A minibinder for a thioesterase-like protein from Tritrichomonadida

The surface covered by the binder was the face of a long helix, rich in phenylalanine and isoleucine and bordered by charged side chains, together with neighbouring strands and part of another helix. It belonged to a fluoroacetyl-CoA-specific thioesterase-like domain-containing protein from Tritrichomonadida. The binder, a 65-residue miniprotein, laid two helices across it.

Target sequence: MNDVAKSENNFKNVIILNFRIFFYRFRTRMQDSIGKAIMKVSNRDLAPVMKTGIVNVLSTAKLSALMEQASCSALETACFISGQTSVAATMKLHHRRPSPIGANVTAIARVTDIDKDGIHFEIEAFDESGLIGTALHTRVFVNKDLFERKCYDSARLAQLIE

Starting binder sequence: MPKRRKLTPEELDQAGDDLQAELEQIVDEHLANPNRGSPEAQEKFAEGQNRVLQQGAAAIEQSMQ

Folding the sequences together gives this model.
């Protein structure tokens, strides 16, 4: 077997191995399909500093970001080994209670369904006072490099970049 | 309404085998393409891989109903 054929066999074998790892590990992950993210509210997270309002409490935009992090954690296992990732598509967020600077906020995301349109989550967030928010969220599997390239190719055609 | 009946373990195994075979064909076709360095070929290759992963995740979810 020459060096080109050996290199191509290695390339193929890595891709197939990554699929096998994904397929078997995703089974185990999906049975408990839960992800978690934690933050402590700091000055940079407050609505005035985020420019999302004037009340000195945790910005809803920052809570939304934490909820996405929890959702990514639910998908964390083997699916990112092959250059695949997920991107957010929708978020319907109900921010029910304010959190002050210094609060510890936990988001917990649960996968509720996976279909041809994407991955669906129910998310709850808590601070020391209890439940502070809920969300319905969807993400879509993409190849990272393809997704970025399509974005930058479109921007080049629109003359936003060189 | 979509039909979401639960896959049996045998059906899940078959879905995994079918998807692996599809991925093998996608890789073989890509490697056989003399223009595989082109942006278009790389996009098609990545899209095929994404489709296989998405279908795999969907099959696993369906087996857990």

Each mutant was made from the template, meaning the best design so far, and compared with it. All structures and binding effects came from computation rather than measurement.

The first mutant changed alanine 57 to isoleucine in the binder's second helix, where alanine rested against the target's Phe26 and Ile114. Predicted binding was essentially unchanged, and the edit was not kept. Isoleucine met the target's Phe22 and Phe141 instead, apparently trading one hydrophobic contact for another.

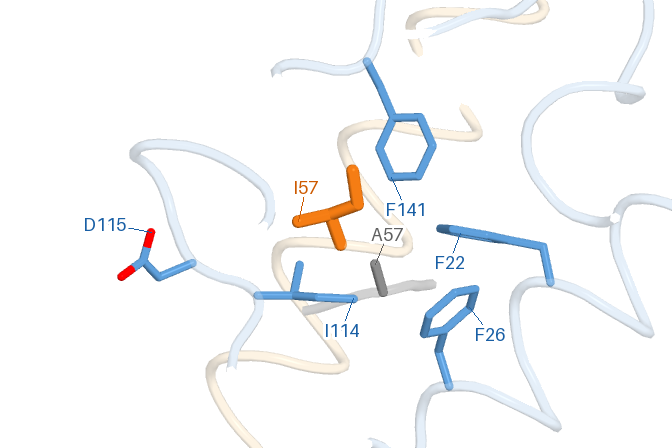
Alanine 57 (gray) to isoleucine (orange), with target Phe22, Phe26, Ile114 and Phe141 in blue. Dashes in these pictures mark polar contacts in a single prediction; the text counts only contacts that most of the models share.

Leucine 23 to tryptophan enlarged a first-helix residue nestled among the target's Ile15, Ile16 and Phe19. A predicted loss followed. The mutant could not be placed reliably on the target, perhaps because the indole ring was too bulky for this site.

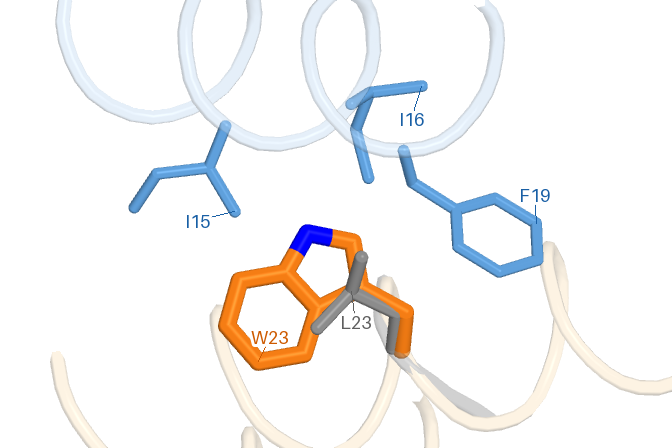
Leucine 23 to tryptophan, overlaid on the template's pose, with target Ile15, Ile16 and Phe19.

The next mutant combined aspartate 28 to tryptophan, glutamine 49 to serine and isoleucine 60 to glutamine. Asp28 had formed a salt bridge with target Lys12, Gln49 had only grazed the surface, and Ile60 had lain against target Phe23, Phe26, Arg27 and Met30. The result was a predicted loss, with no dependable binding geometry. Removing either the charge pair or the hydrophobic packing could have been responsible.

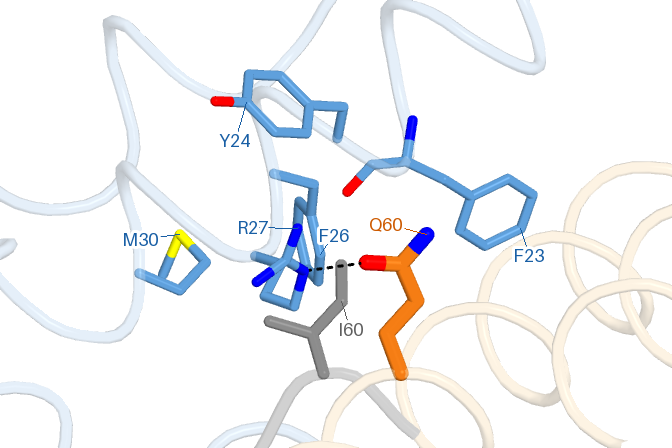
Isoleucine 60 to glutamine, with target Phe23, Phe26, Arg27 and Met30.

Glycine 16 to serine added a small side chain where the first helix scarcely reached the target's Phe19 and Phe23. The predicted gain was large, and this mutant became the template. Serine packed against Phe23, while elsewhere binder Arg4 gained a hydrogen bond to the backbone of target Ile114 and binder Glu47 paired with target Lys150. Serine probably filled a small gap, and replacing flexible glycine may also have steadied the helix.

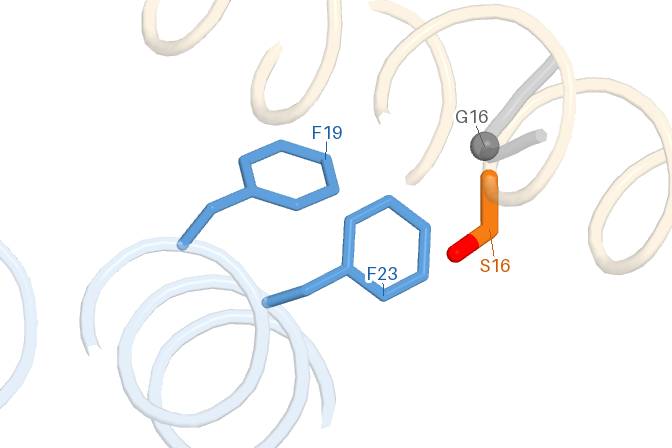
Glycine 16 to serine, with target Phe19 and Phe23.

One turn along, leucine 19 to tryptophan altered a binder residue that leaned on the target's Phe19. This brought a large predicted loss. Tryptophan additionally reached target Arg20 and Phe23, but the binder's Leu12 and Ser16 both lost contact with Phe23. The large ring seemed to gain its contacts at its neighbours' expense.

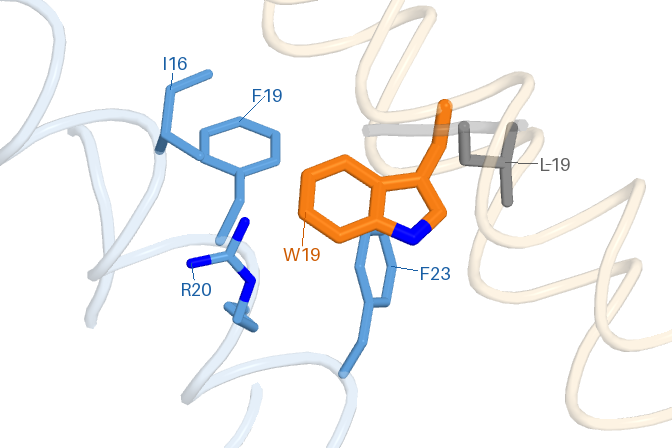
Leucine 19 to tryptophan, with target Phe19, Arg20 and Phe23.

Glutamine 20 to glutamate put a charge on a side chain that touched target Ile16 and Phe19 and hydrogen-bonded to Arg20. The prediction hardly moved, so glutamine stayed. Glutamate kept the packing and formed a salt bridge with Arg20, whose benefit may have been offset by the cost of stripping water from the charges.

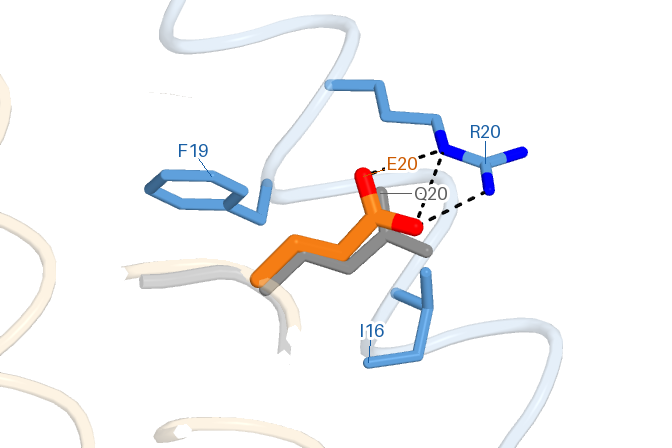
Glutamine 20 to glutamate, with target Ile16, Phe19 and Arg20.

Glutamate 24 to glutamine, aspartate 28 to leucine and glutamine 49 to arginine were tried together. Glu24 had lain against target Lys12 and Ile16, Asp28 had paired with Lys12, and Gln49 had brushed Ile15. The mutant showed a large predicted loss and no reliable placement. Removing both acids beside Lys12 was a plausible cause, although the arginine could also have contributed.

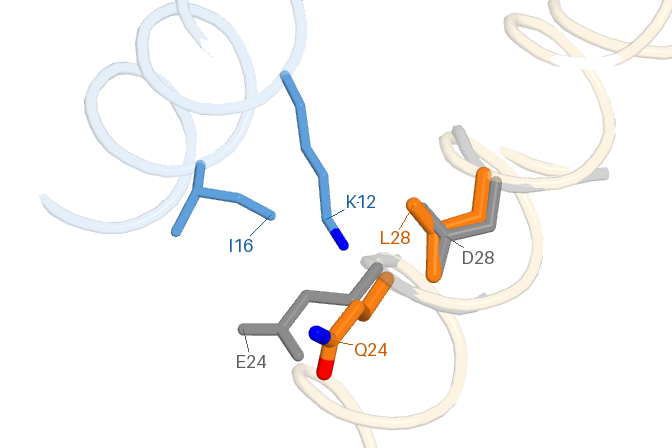
Glutamate 24 to glutamine and aspartate 28 to leucine, overlaid on the template's pose, with target Lys12 and Ile16.

Another mutant carried leucine 23 to tyrosine, leucine 31 to lysine and glycine 56 to serine. Leu23 had occupied its hydrophobic site, Leu31 had covered target Glu8 and Phe11, and Gly56 had just reached target Phe23. A large loss was predicted, and the bound arrangement was uncertain. Replacing two leucines with more polar residues probably spoiled the first helix's nonpolar face, though no edit was isolated.

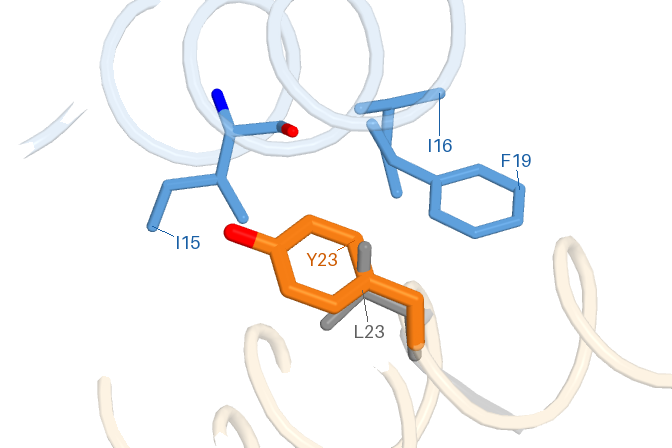
Leucine 23 to tyrosine, overlaid on the template's pose, with target Ile15, Ile16 and Phe19.

In the second helix, asparagine 50 to glutamate accompanied alanine 58 to tryptophan and methionine 64 to histidine. Asn50 had hydrogen-bonded to the backbone of target Phe141, Ala58 had touched target Ile114, and Met64 had met target Arg27 and Gln31. Together they gave a large predicted loss. Without a trustworthy complex, the contacts could not say why.

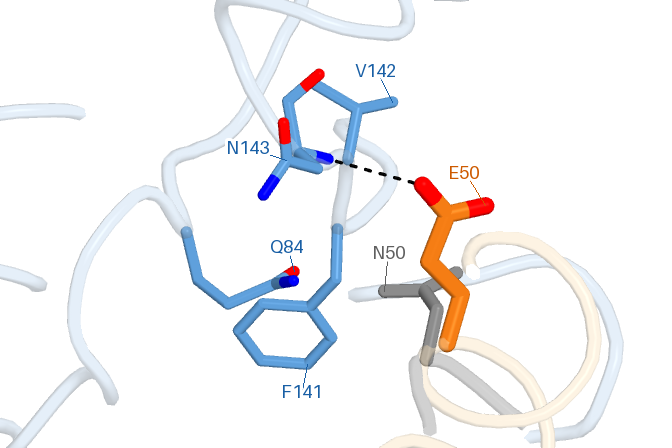
Asparagine 50 to glutamate, with target Gln84, Phe141, Val142 and Asn143.

Glutamine 54 to tyrosine replaced a residue that touched target Phe141 and hydrogen-bonded to the backbone of Asp115. The outcome was a predicted loss, even though tyrosine contacted target Gly118, Val140 and Phe141 and bonded to the Phe141 backbone. The original bond to Asp115 may have been worth more than these replacements.

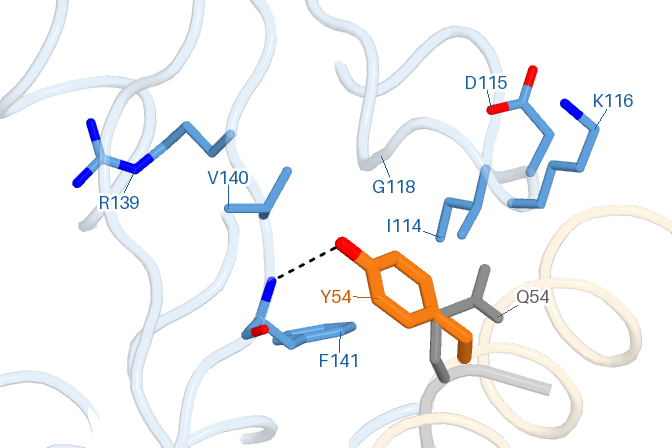
Glutamine 54 to tyrosine, with target Asp115, Gly118, Val140 and Phe141.

Leucine 12 to valine, leucine 23 to methionine and asparagine 50 to lysine came next. The old residues had rested, respectively, on the target's Phe23 and Arg27, its Ile15, Ile16 and Phe19, and its Phe141. The predicted loss was large, and no convincing binding mode emerged. Disturbing several separate parts of the interface may have been too much, but the blame could not be apportioned.

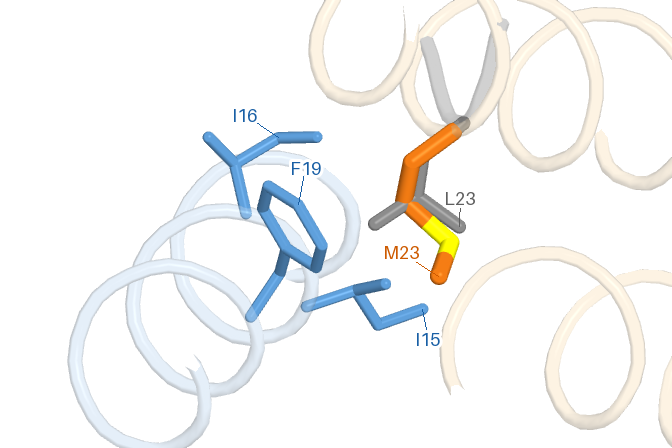
Leucine 23 to methionine, overlaid on the template's pose, with target Ile15, Ile16 and Phe19.

Glutamate 61 to histidine removed an acid that lay against target Ile114 and the similarly charged Asp113. Neither gain nor loss was predicted, and the template stood. Histidine touched the same residues without the repulsion, suggesting that the like charges had cost little.

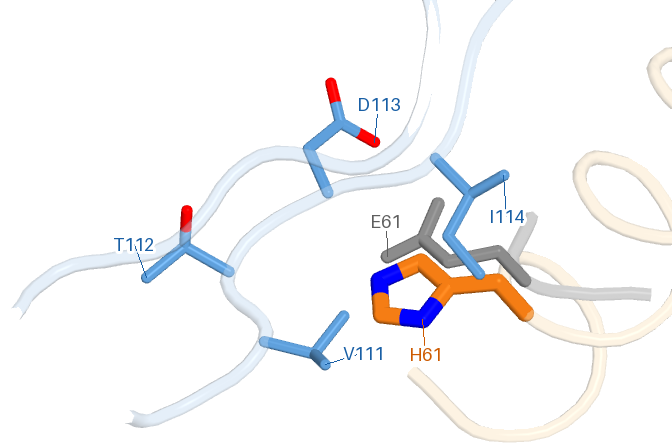
Glutamate 61 to histidine, with target Asp113 and Ile114.

Asparagine 50 to threonine shortened the side chain that packed against target Phe141 and bonded to its backbone. This produced a predicted gain, and Thr50 joined Ser16 in the template. Threonine gave up that bond but touched both Phe141 and Val142. Its compact, partly polar shape probably fitted this strand better.

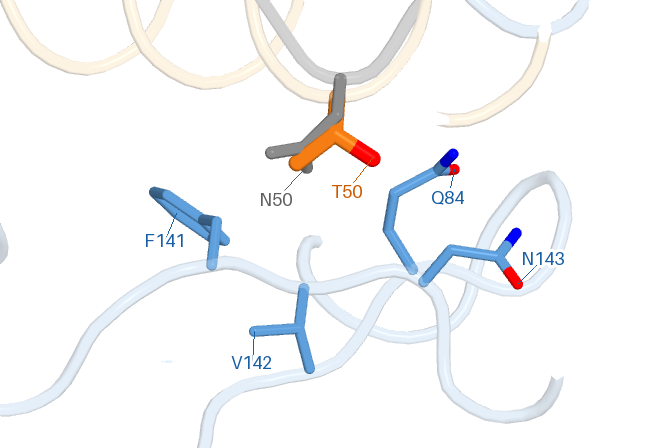
Asparagine 50 to threonine, with target Gln84, Phe141 and Val142.

Glycine 56 to alanine added a methyl group where the binder had only skimmed target Phe23. Predicted binding stayed level, so glycine remained. Alanine did reach target Phe19 and Phe23, and the contacts did not explain why this earned nothing.

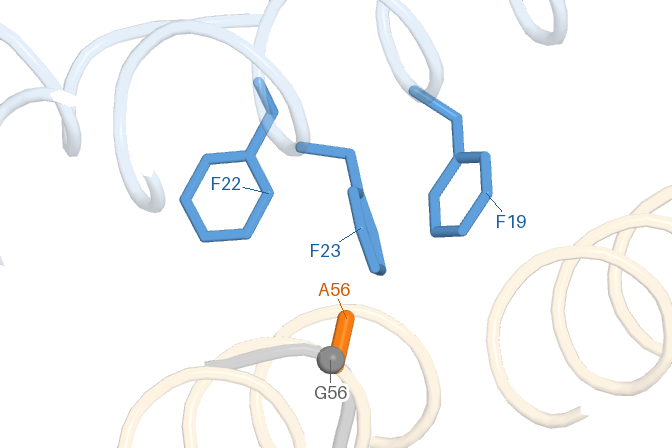
Glycine 56 to alanine, with target Phe19, Phe22 and Phe23.

Leucine 23 to alanine was combined with glutamine 49 to glutamate and leucine 53 to lysine. Leu23 had sat among target Ile15, Ile16 and Phe19, Gln49 had made only glancing contact, and Leu53 had pressed on target Phe22 and Gln84. A large predicted loss resulted, with no well-defined complex. Shrinking one hydrophobic anchor and charging another was a likely, though unproven, explanation.

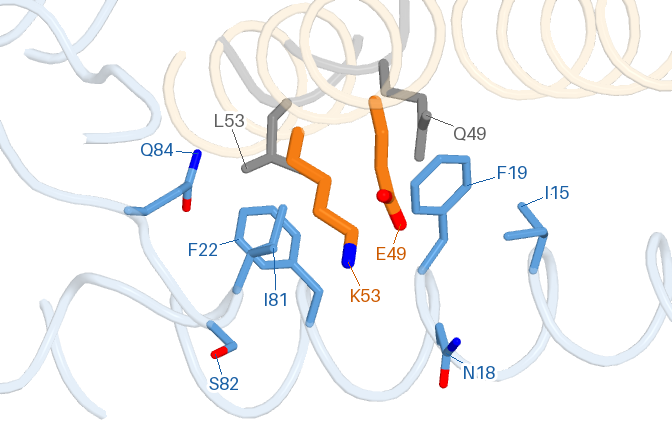
Leucine 53 to lysine and glutamine 49 to glutamate, with target Ile15, Phe22, Ser82 and Gln84.

Glutamate 61 to phenylalanine put an aromatic ring in place of the acid beside target Asp113 and Ile114. It made no appreciable predicted difference and was not adopted. The ring extended to target Val111 and Thr112, but binder Thr50 lost contact with target Val142, which may have offset any benefit.

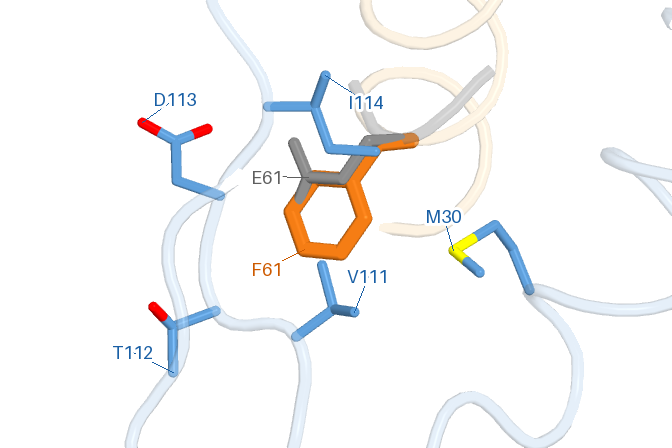
Glutamate 61 to phenylalanine, with target Val111, Thr112, Asp113 and Ile114.

Glutamate 61 to phenylalanine then reappeared with glutamate 47 to aspartate and leucine 53 to tyrosine. Glu47 had touched target Leu146 and paired with Lys150, while Leu53 had contacted target Phe22 and Gln84. The combination yielded a predicted gain, and all three edits entered the template. Tyr53 kept leucine's partners, added packing against target Phe19 and hydrogen-bonded to its backbone. Asp47 lost the salt bridge, and Phe61 lay as it had alone. Since Phe61 by itself had been neutral, tyrosine seemed the likeliest contributor, but no mutant separated it from the other edits.

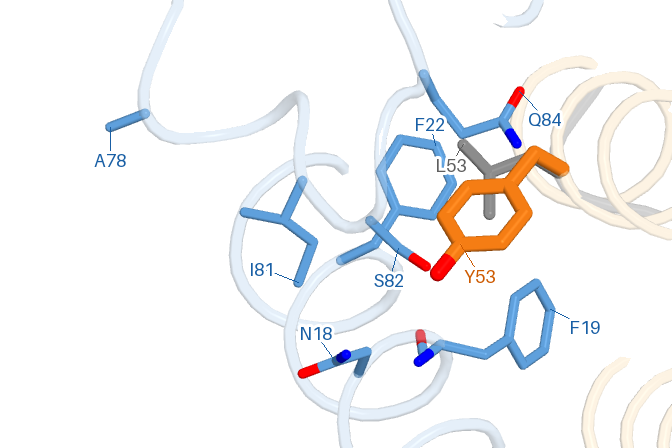
Leucine 53 to tyrosine, with target Phe19, Phe22 and Gln84.

Threonine 50 to isoleucine changed a residue that, in this template, hydrogen-bonded to target Gln84 besides touching Phe141 and Val142. The edit caused a large predicted loss. Isoleucine retained the packing but not the bond, suggesting that the site preferred a small side chain with a hydroxyl to a larger, purely hydrophobic one.

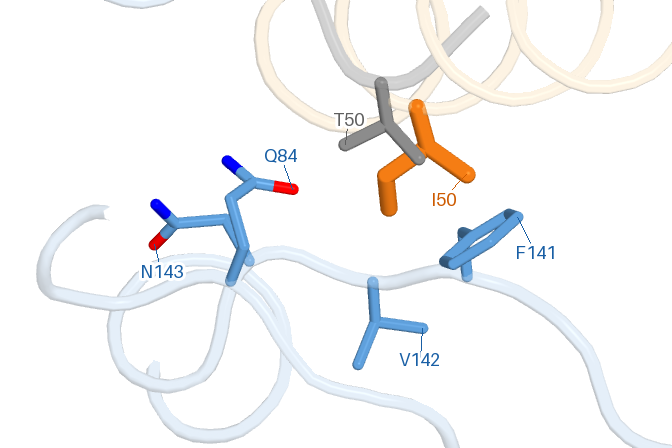
Threonine 50 to isoleucine, with target Gln84, Phe141 and Val142.

The best design overall therefore carried Ser16, Asp47, Thr50, Tyr53 and Phe61. It showed a large predicted gain over the start and a confidently modelled interface.

Final binder sequence: MPKRRKLTPEELDQASDDLQAELEQIVDEHLANPNRGSPEAQEKFADGQTRVYQQGAAAIFQSMQ

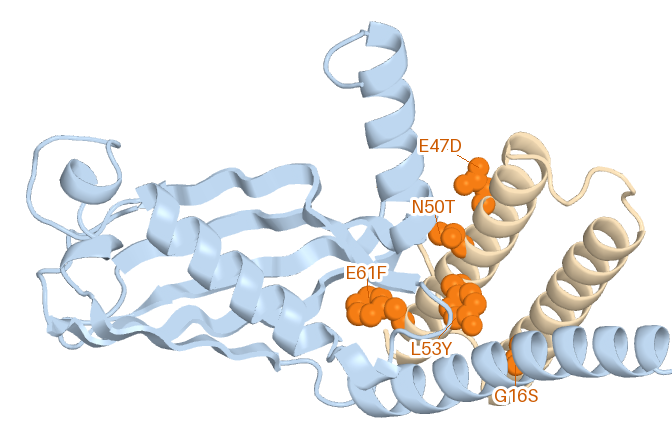
The final complex, with the target pale blue, the binder pale orange and the changed side chains as orange spheres.

For this target, the predictions favored a hydrophobic stripe against the phenylalanine-rich helix, supplied by binder Leu12, Leu19, Leu23, Val27 and Leu31 on one helix and Phe45, Val52, Tyr53 and Ile60 on the other. The clearest preferences were for small hydroxyl-bearing residues, serine at 16 and threonine at 50, while tyrosine at 53 was supported only in combination. The favored design also kept glutamine at 54, bonded to the target backbone, and acids at 24 and 28 beside target Lys12. Binder positions 20, 56, 57 and 61 tolerated the single edits tried. The predictions argued against tryptophan at 19 or 23, isoleucine at 50 and tyrosine at 54, and, less directly, against charging the hydrophobic stripe or removing the acids near Lys12. Close fit appeared to matter more than added contact.